The target was small ribosomal subunit protein bS6 from Planctomycetota: MTVYEGMFILDSTKYSRDPDTVTGQLNDLVTEHGGTVLVSQLWDERKLAYPINGQRKGSYWLIYFSIDGTKLAALERQCELNENVLRRLILKIDPRLAEPLVQHAQAGNSSPKPAQTTVEK

The starting binder was a nanobody, numbered sequentially along its chain: EVQLLESGGGLVQPGGSLRLSCAASGFTLSEYLISWVRQAPGKGPEWVSGINDGLGMIYYARSVEGRFTISRDNSKNTLYLQMNSLRAEDTAVYYCAKSYGLSPFFDLRYFDHRGQGTLVTVSS

Backbone model:
């Protein structure tokens, strides 16, 4: 079991209409592949660097999860099939830092701190 | 082994410009949030800017927005910071730093590597 950080760009229109269903699908993908969700939260909302599927704005959703690394390819494929997910990037986390990163996110501190942050294009 | 090497610092007059470079080895810049952090004499570190192009994530501290531009060259695995309209308060040692995750963090505990830094002095 290895800890991963997933950043998911969600279709903001679909997310705002039913946030619990959209984000619940992501959590369910993790648990359906034998993983455990450690953190699942909105990270930021911002204009996209370029339009995706006609969307100019994206909701960035942060998930820390643990999973058997051999299951990751199947999880990523299911994310590709999910119409709510515009982009994703999943990063393996150094085991020494998994606990402090998870705790930092649980305290609400992972979101961008500079209020002026925007996607520059 | 992960290494970061900053260059391009120097002495410049207020209103002037400098471009800093950060050569990275041992990892691919586009897979991480990479940041510029600065430390003025007698002060704690201050996060300046960060980039992850794959997610369209480019961030600036309010104090530098509109004056600084972060970019990278994937073919050279090199990060840049173009600094324009420099002010005396921009005087600091500038570091590039690799974060442990994709989320931006301003506490050095959450950056696993940084370089030795390059000194920028803005003075009349």
């Amino acid at each position: 079991m290895t800890v991963y950080e997933g950043m998911f760009i969600l279709d903001s229109t679909k997310y705002s209409r039913d946030p619990d269903t959209v984000t619940g699908q992501l959590n369910d993908l993790v648990t359906e592949h034998g993983g455990t969700v450690l953190v699942s939260q909105l990270w930021d909302e911002r204009k996209l660097a370029y339009p995706i599927n006609g969307q100019r704005k994206g909701s960035y959703w942060l998930i820390y999860f643990s999973i058997d690394g051999t299951k990751l390819a199947a999880l990523e494929r299911q994310c590709e099939l999910n119409e709510n997910v515009l982009r994703r990037l999943i990063l393996k986390i150094d085991p020494r830092l998994a606990e402090p990163l998870v705790q930092h996110a649980q305290a609400g501190n992972s979101s961008p701190k500079p209020a002026q942050t925007t996607v520059e294009k | 082994e992960v290494q970061l090497l900053e260059s391009g610092g120097g002495l410049v007059q207020p209103g002037g410009s400098l471009r800093l470079s950060c050569a990275a080895s041992g990892f691919t810049l586009s897979e991480y949030l990479i940041s510029w952090v600065r430390q003025a004499p007698g002060k704690g570190p201050e996060w300046v800017s960060g980039i992850n192009d794959g997610l369209g994530m480019i961030y600036y501290a309010r104090s530098v927005e509109g004056r600084f531009t972060i970019s990278r060259d994937n073919s050279k695995n090199t990060l840049y910071l173009q600094m324009n309209s420099l002010r005396a308060e921009d005087t600091a040692v500038y570091y590039c730093a690799k974060s442990y995750g994709l989320s931006p963090f301003f506490d050095l505990r959450y950056f696993d590597h940084r370089g030795q830094g390059t000194l920028v002095t803005v003075s009349s």

Every structure and binding outcome described here was predicted by computation, and none was measured.

## Variant 1: L55F, Y59W and Y110Q

For L55F and Y59W in CDR2 with Y110Q in CDR3, predicted binding was lower than for the starting design, which remained the running best. Binder L55 had rested against target M7, I9 and L89, binder Y59 against target W43, R46 and P112, and binder Y110 against the target helix carrying L101 and H104. The variant could not be placed reliably, and the loss could not be traced to any one mutation.

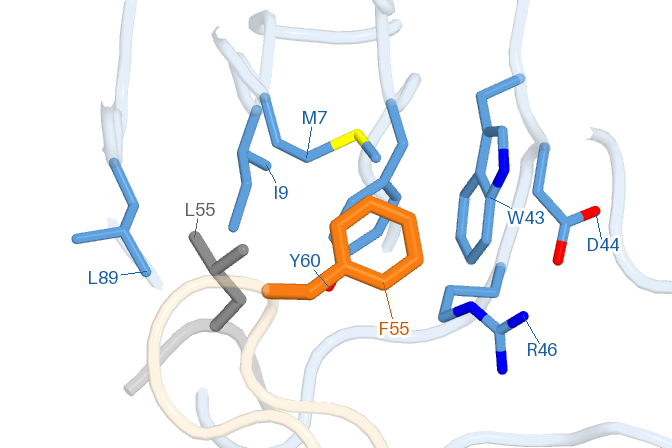
L55F laid onto the earlier pose, with the old side chain gray, the new one orange and target residues including M7, I9 and L89 blue. Throughout, dashed lines are the polar contacts of just the one model drawn; some don't hold up in repeat predictions, and the text doesn't count them.

## Variant 2: F105Y

The computed effect of F105Y in CDR3 was about neutral, and the mutation was not kept. The phenylalanine had touched target H104 and S110, whereas the tyrosine lay against target W43 and P112. Either ring found partners, and the added hydroxyl brought no evident benefit.

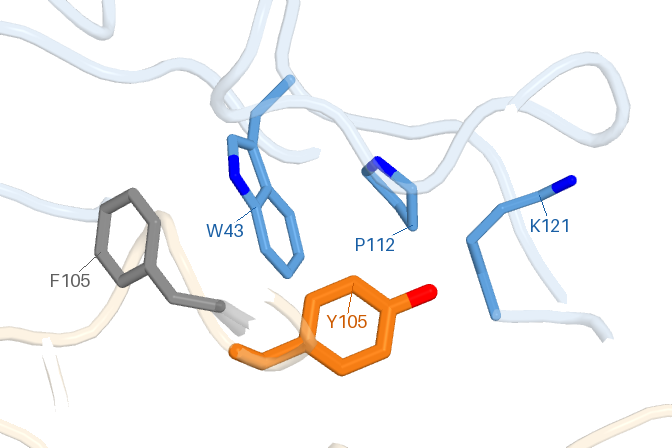
F105Y near target W43 and P112, with the old binder laid onto the new pose.

## Variant 3: Y100G

For Y100G in CDR3, binding was expected to fall, so the starting design stayed. The tyrosine had leaned on target L97 and L101, and with glycine no dependable pose emerged. In this sequence, the loop may have needed the ring's hydrophobic contact or tolerated the extra flexibility poorly.

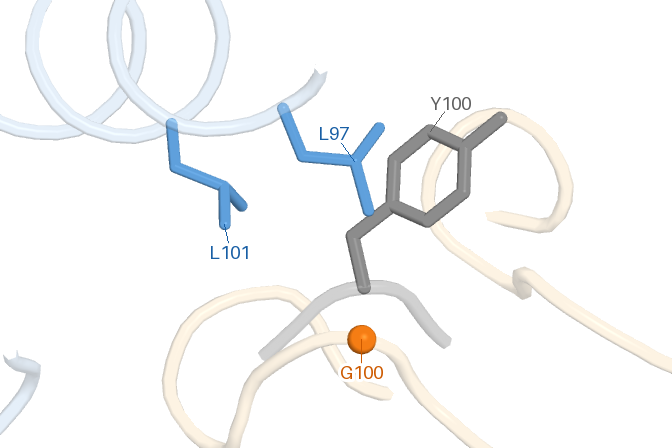
Y100G beside target L97 and L101.

## Variant 4: P104R

Owing to P104R in CDR3, the modelled complex strengthened, and this variant became the running best. The proline had made no lasting contact, while the arginine reached target L101, probably using the hydrocarbon part of its long side chain. Removing proline may also have freed the backbone. Elsewhere, binder G54 gained a backbone hydrogen bond to target Y50, although binder L55, Y59 and L102 each lost some packing.

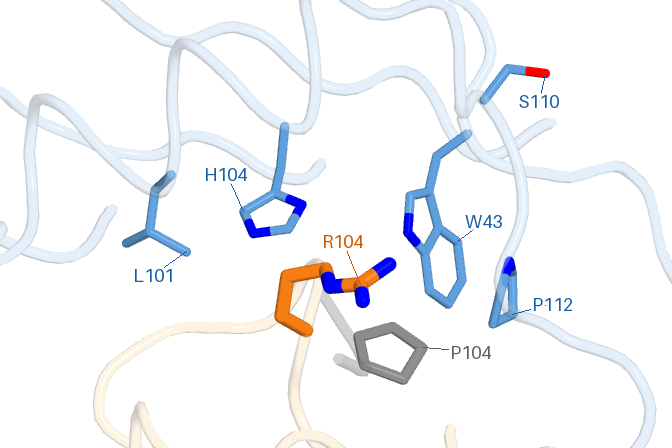
P104R among target W43, L101 and H104.

## Variant 5: G101S

Given G101S in CDR3, the variant was expected to surpass the running best in binding, and it was carried forward. The glycine had only grazed target E5 and L91. Serine hydrogen-bonded to target E5 and sat against target L101, while binder S103 picked up packing with target W43. A small hydroxyl side chain can donate a hydrogen bond to a carboxylate while taking little room, which plausibly explained the gain.

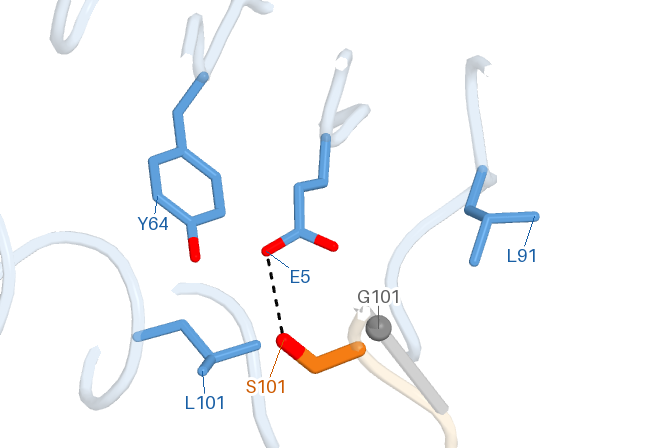
G101S with target E5, Y64, L91 and L101.

## Variant 6: S101R

Due to S101R, the predicted interaction was severely undermined, and serine stayed. Arginine might have seemed a natural partner for the acidic target E5, but the variant had no reliable pose. The likely reason was size: where serine had fitted between target E5 and L101, a complementary charge could not make up for so much bulk.

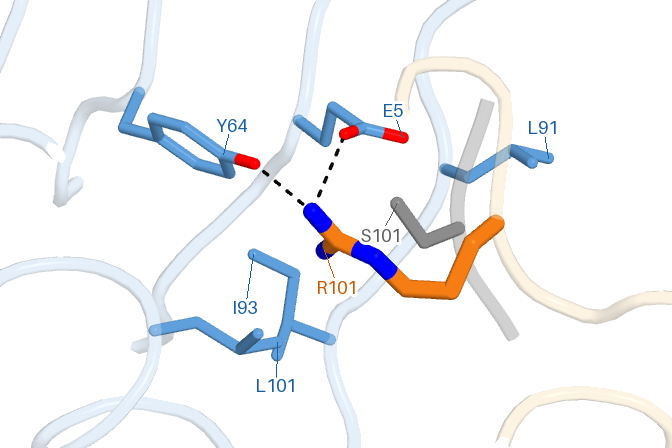
S101R near target E5, L91, I93 and L101.

## Variant 7: L55Y, F106A and Y110T

For L55Y in CDR2 with F106A and Y110T in CDR3, computed binding was far lower, and none was retained. Tyrosine at binder position 55 still met target R88 and L89 but lost target I9, R87 and the backbone hydrogen bond to Y60. Binder A106 gave up the phenylalanine's contacts with target P112, P114 and T117. Binder T110 merely brushed target L101, where the tyrosine had covered both L97 and L101. Packing thinned at all three sites, so any of them could have contributed.

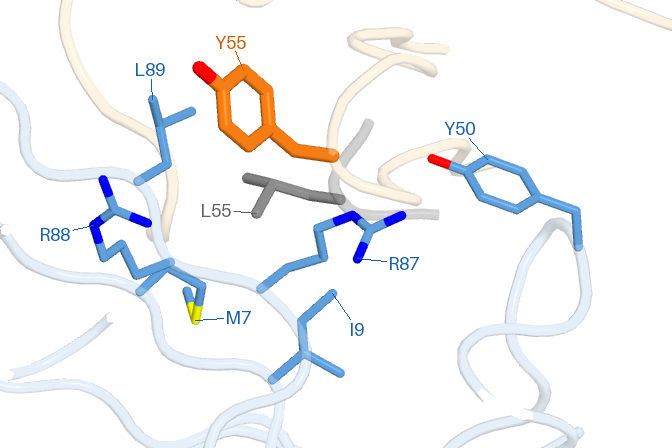
L55Y with target I9, R87, R88 and L89.

## Variant 8: S101V, L102Y and R104F

The predicted effect of S101V, L102Y and R104F, all in CDR3, was strongly unfavorable, leaving the running best in place. Valine lacked the hydroxyl that had bonded to target E5, and phenylalanine could not replace the hydrogen bond that arginine made to target H104 in the running best. Both new aromatic rings touched more of the target, but the pose shifted and binder Y100 and Y110 lost contacts. Broader contact apparently did not offset these losses, though no mutation was tested alone.

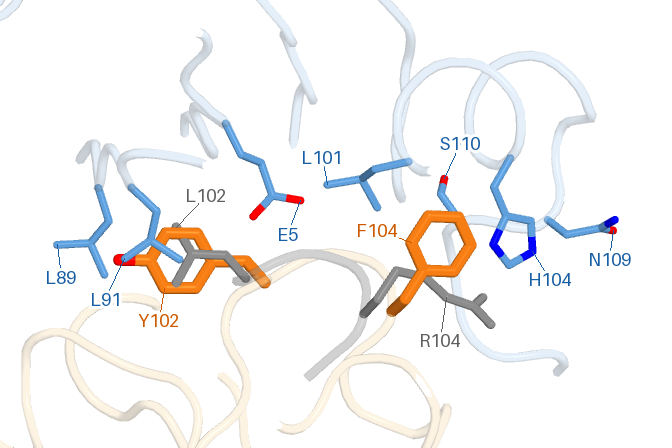
L102Y and R104F with target E5, L89, L91, L101 and H104.

## Variant 9: L102W

For L102W in CDR3, binding was expected to fall sharply, and leucine was retained. Tryptophan kept the backbone hydrogen bond to target E5 and the same hydrophobic partners, target M7, L89 and L91. The losses lay elsewhere: binder Y32 left target L91, binder Y100 left target D94, and binder R104 lost its hydrogen bond to target H104. Although binder I58 gained contact with target V119, the large ring probably kept its neighbors from seating properly.

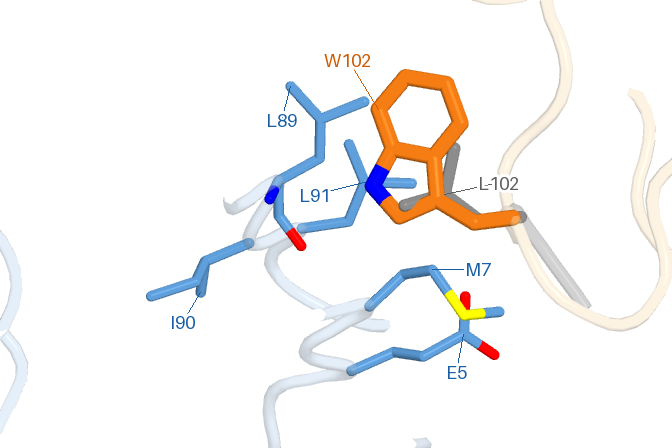
L102W against target E5, M7, L89 and L91.

## Variant 10: L108F

With L108F in CDR3, the modelled complex stayed about as strong as before, and the mutation was not adopted. Leucine had touched target V119, whereas phenylalanine found no consistent partner. Binder S103 also lost a backbone hydrogen bond to target E5. The contacts did not explain why these losses cost so little.

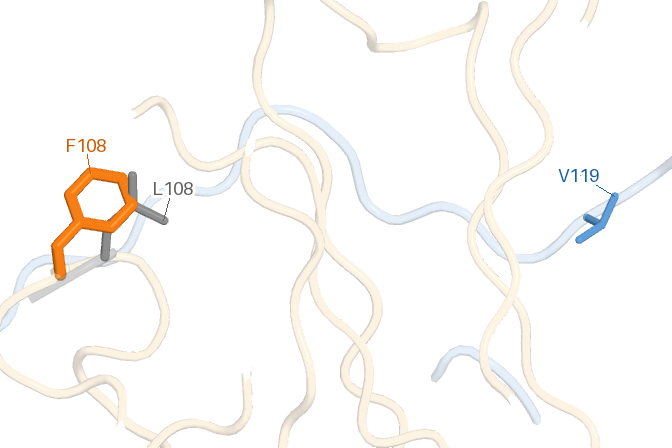
L108F near target V119.

## Variant 11: I58E and R104L

Given I58E in CDR2 and R104L in CDR3, the variant was expected to fall far short of the running best in binding, and it was set aside. Binder I58 had rested on target A49, and binder R104 on target L101 and H104. No trustworthy pose remained. Placing a charge at a nonpolar contact may have been costly, as may removing the polar end of binder residue 104, but the two effects could not be separated.

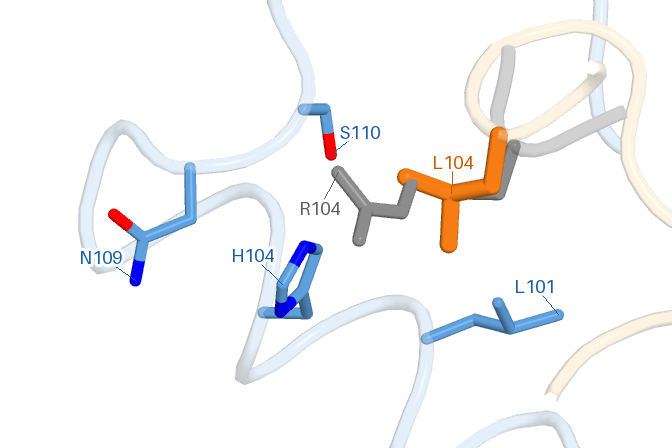
R104L near target L101, H104, N109 and S110.

## Variant 12: R104Q

After R104Q, the predicted interaction was essentially undisturbed, and arginine stayed in the running best. Glutamine still lay against target L101 and H104 but made no hydrogen bond to the histidine. This suggested that neither that bond nor the positive charge was essential, and that reaching the helix with a long polar side chain was enough.

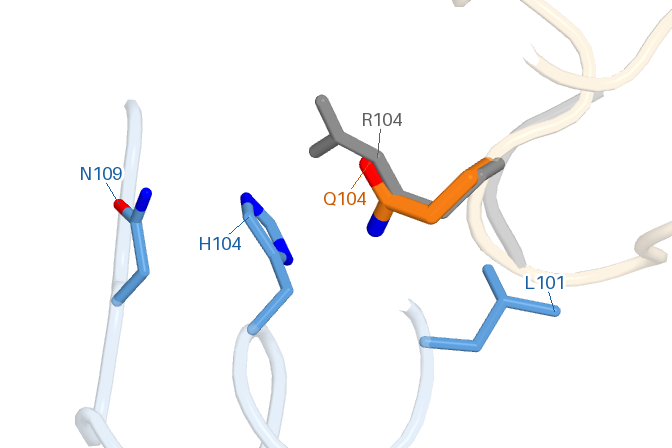
R104Q beside target L101, H104 and N109.

## Variant 13: D53V

For D53V in CDR2, computed binding was steady, and the mutation was not carried forward. Both residues hydrogen-bonded to target Y50 through the backbone, an interaction that can survive a change of side chain. Valine added packing against that tyrosine without a clear benefit.

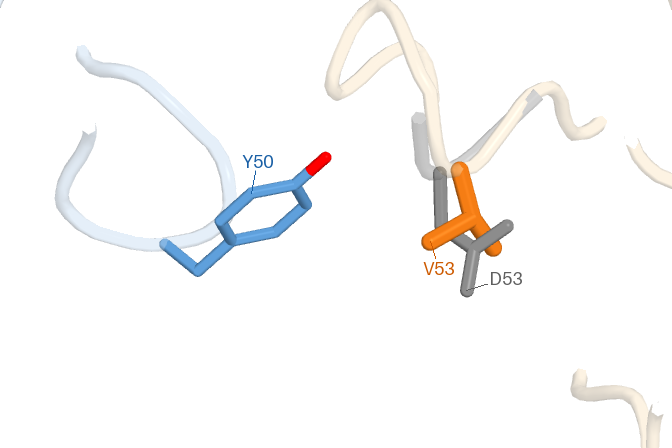
D53V beside target Y50.

## Variant 14: Y32F, N52L and G54Y

The combined effect of Y32F in CDR1 with N52L and G54Y in CDR2 was predicted to be negligible, so the running best stood. Binder residue 32 lost its contact with target L91, and leucine at position 52 skimmed target L89 as asparagine had. Binder Y54 kept the backbone hydrogen bond to target Y50 and added packing and a backbone hydrogen bond with target R87. Binder Y59 and Y100 lost some packing, so gains and losses may have cancelled.

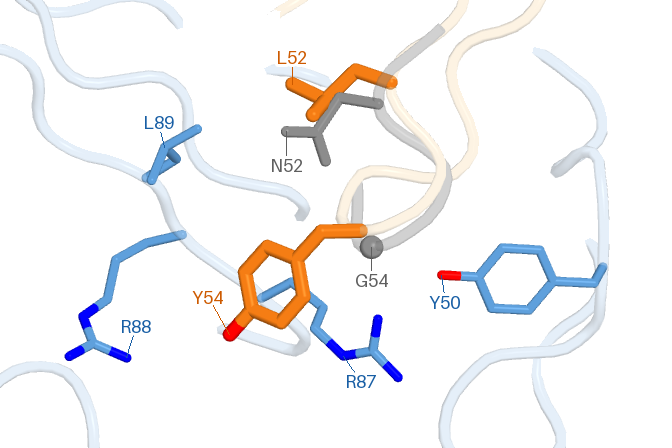
G54Y and N52L with target Y50, R87, R88 and L89.

## Variant 15: E31N and Y100G

For E31N in CDR1 with Y100G in CDR3, binding was expected to rise greatly, and the variant became the running best. Binder residue 31 only grazed target L89 and L91, both before and after. Binder Y100 had lain against target D94 and L97, while glycine made just glancing contact with target L91, I93, L97 and L101.

These contacts did not explain the gain. Y100G alone had lowered predicted binding in the starting design, but here it came with E31N and followed P104R and G101S. A better anchored CDR3 may have accommodated glycine, or removing the charge at binder position 31 may have helped. Neither mutation could be credited alone.

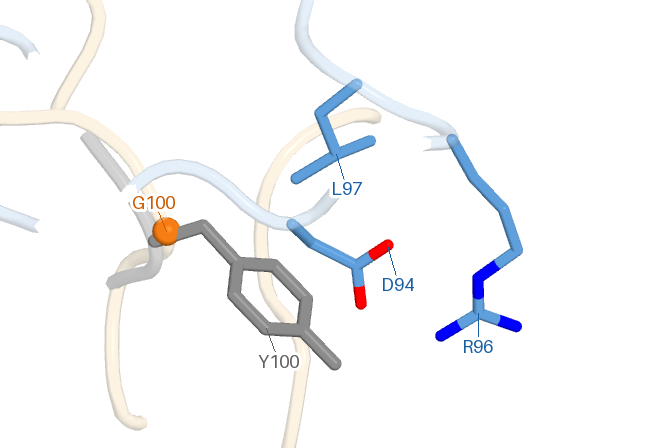
Y100G near target D94, R96 and L97.

## Variant 16: L33A, N52I and M57A

Owing to L33A in CDR1 with N52I and M57A in CDR2, the modelled complex strengthened, and all three were kept. Binder residue 33 had no stable target contact in either form, and I52 only brushed target W43 and L89. Binder A57 stayed on target Y60 but gave up target W43, which binder Y59 now contacted. Binder G56 and I58 gained backbone hydrogen bonds to target A49 and R46, respectively, while binder G54 lost its bond to target Y50. Together, the mutations seemed to let the CDR2 backbone settle against the target.

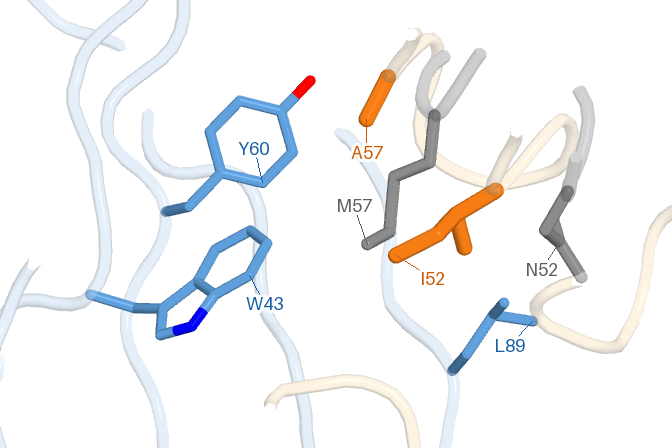
M57A and N52I with target W43, Y60 and L89.

## The overall best

Variant 16 ranked highest, with predicted binding far above the starting design. It carried E31N, L33A, N52I, M57A, Y100G, G101S and P104R: EVQLLESGGGLVQPGGSLRLSCAASGFTLSNYAISWVRQAPGKGPEWVSGIIDGLGAIYYARSVEGRFTISRDNSKNTLYLQMNSLRAEDTAVYYCAKSGSLSRFFDLRYFDHRGQGTLVTVSS

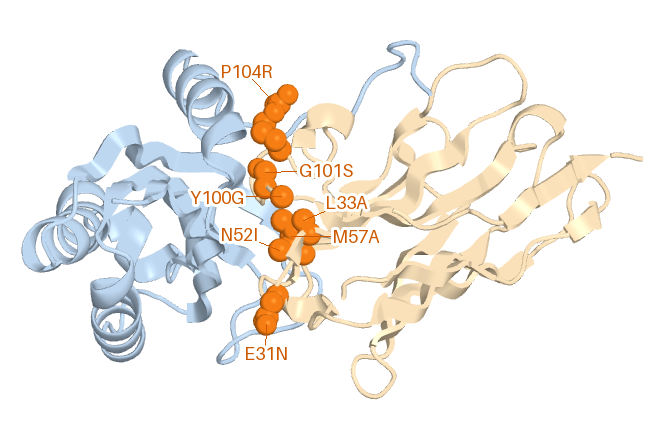
The whole final complex, with the target pale blue, the binder pale orange and side chains that differ from the start as orange spheres.

## What the predictions favored

CDR2 and CDR3 carried the modelled interface. The predictions favored leucines at binder positions 55 and 102, against the hydrophobic strand surface formed by target M7, I9, L89 and L91. Target E5 was served by small hydrogen-bond donors, binder S101 and S103. Binder position 104 suited a long polar side chain, arginine or glutamine, against target L101 and H104.

Around this core, aromatic binder residues Y59, F105 and F106 covered target W43 and the loop around P112, while binder Y110 covered target L97 and L101. The favored CDR2 combined I52, a small A57 and a nonpolar I58, and made backbone hydrogen bonds to target R46, A49, Y50 and Y60. Glycine at binder position 100 was favored only alongside N31, S101 and R104.

The predictions argued most clearly against bulk at binder positions 101 and 102. With less certainty, because the mutations came in groups, they also disfavored aromatic rings at binder position 55, an acid at 58, purely hydrophobic replacements for R104, and removal of the rings at 106 and 110.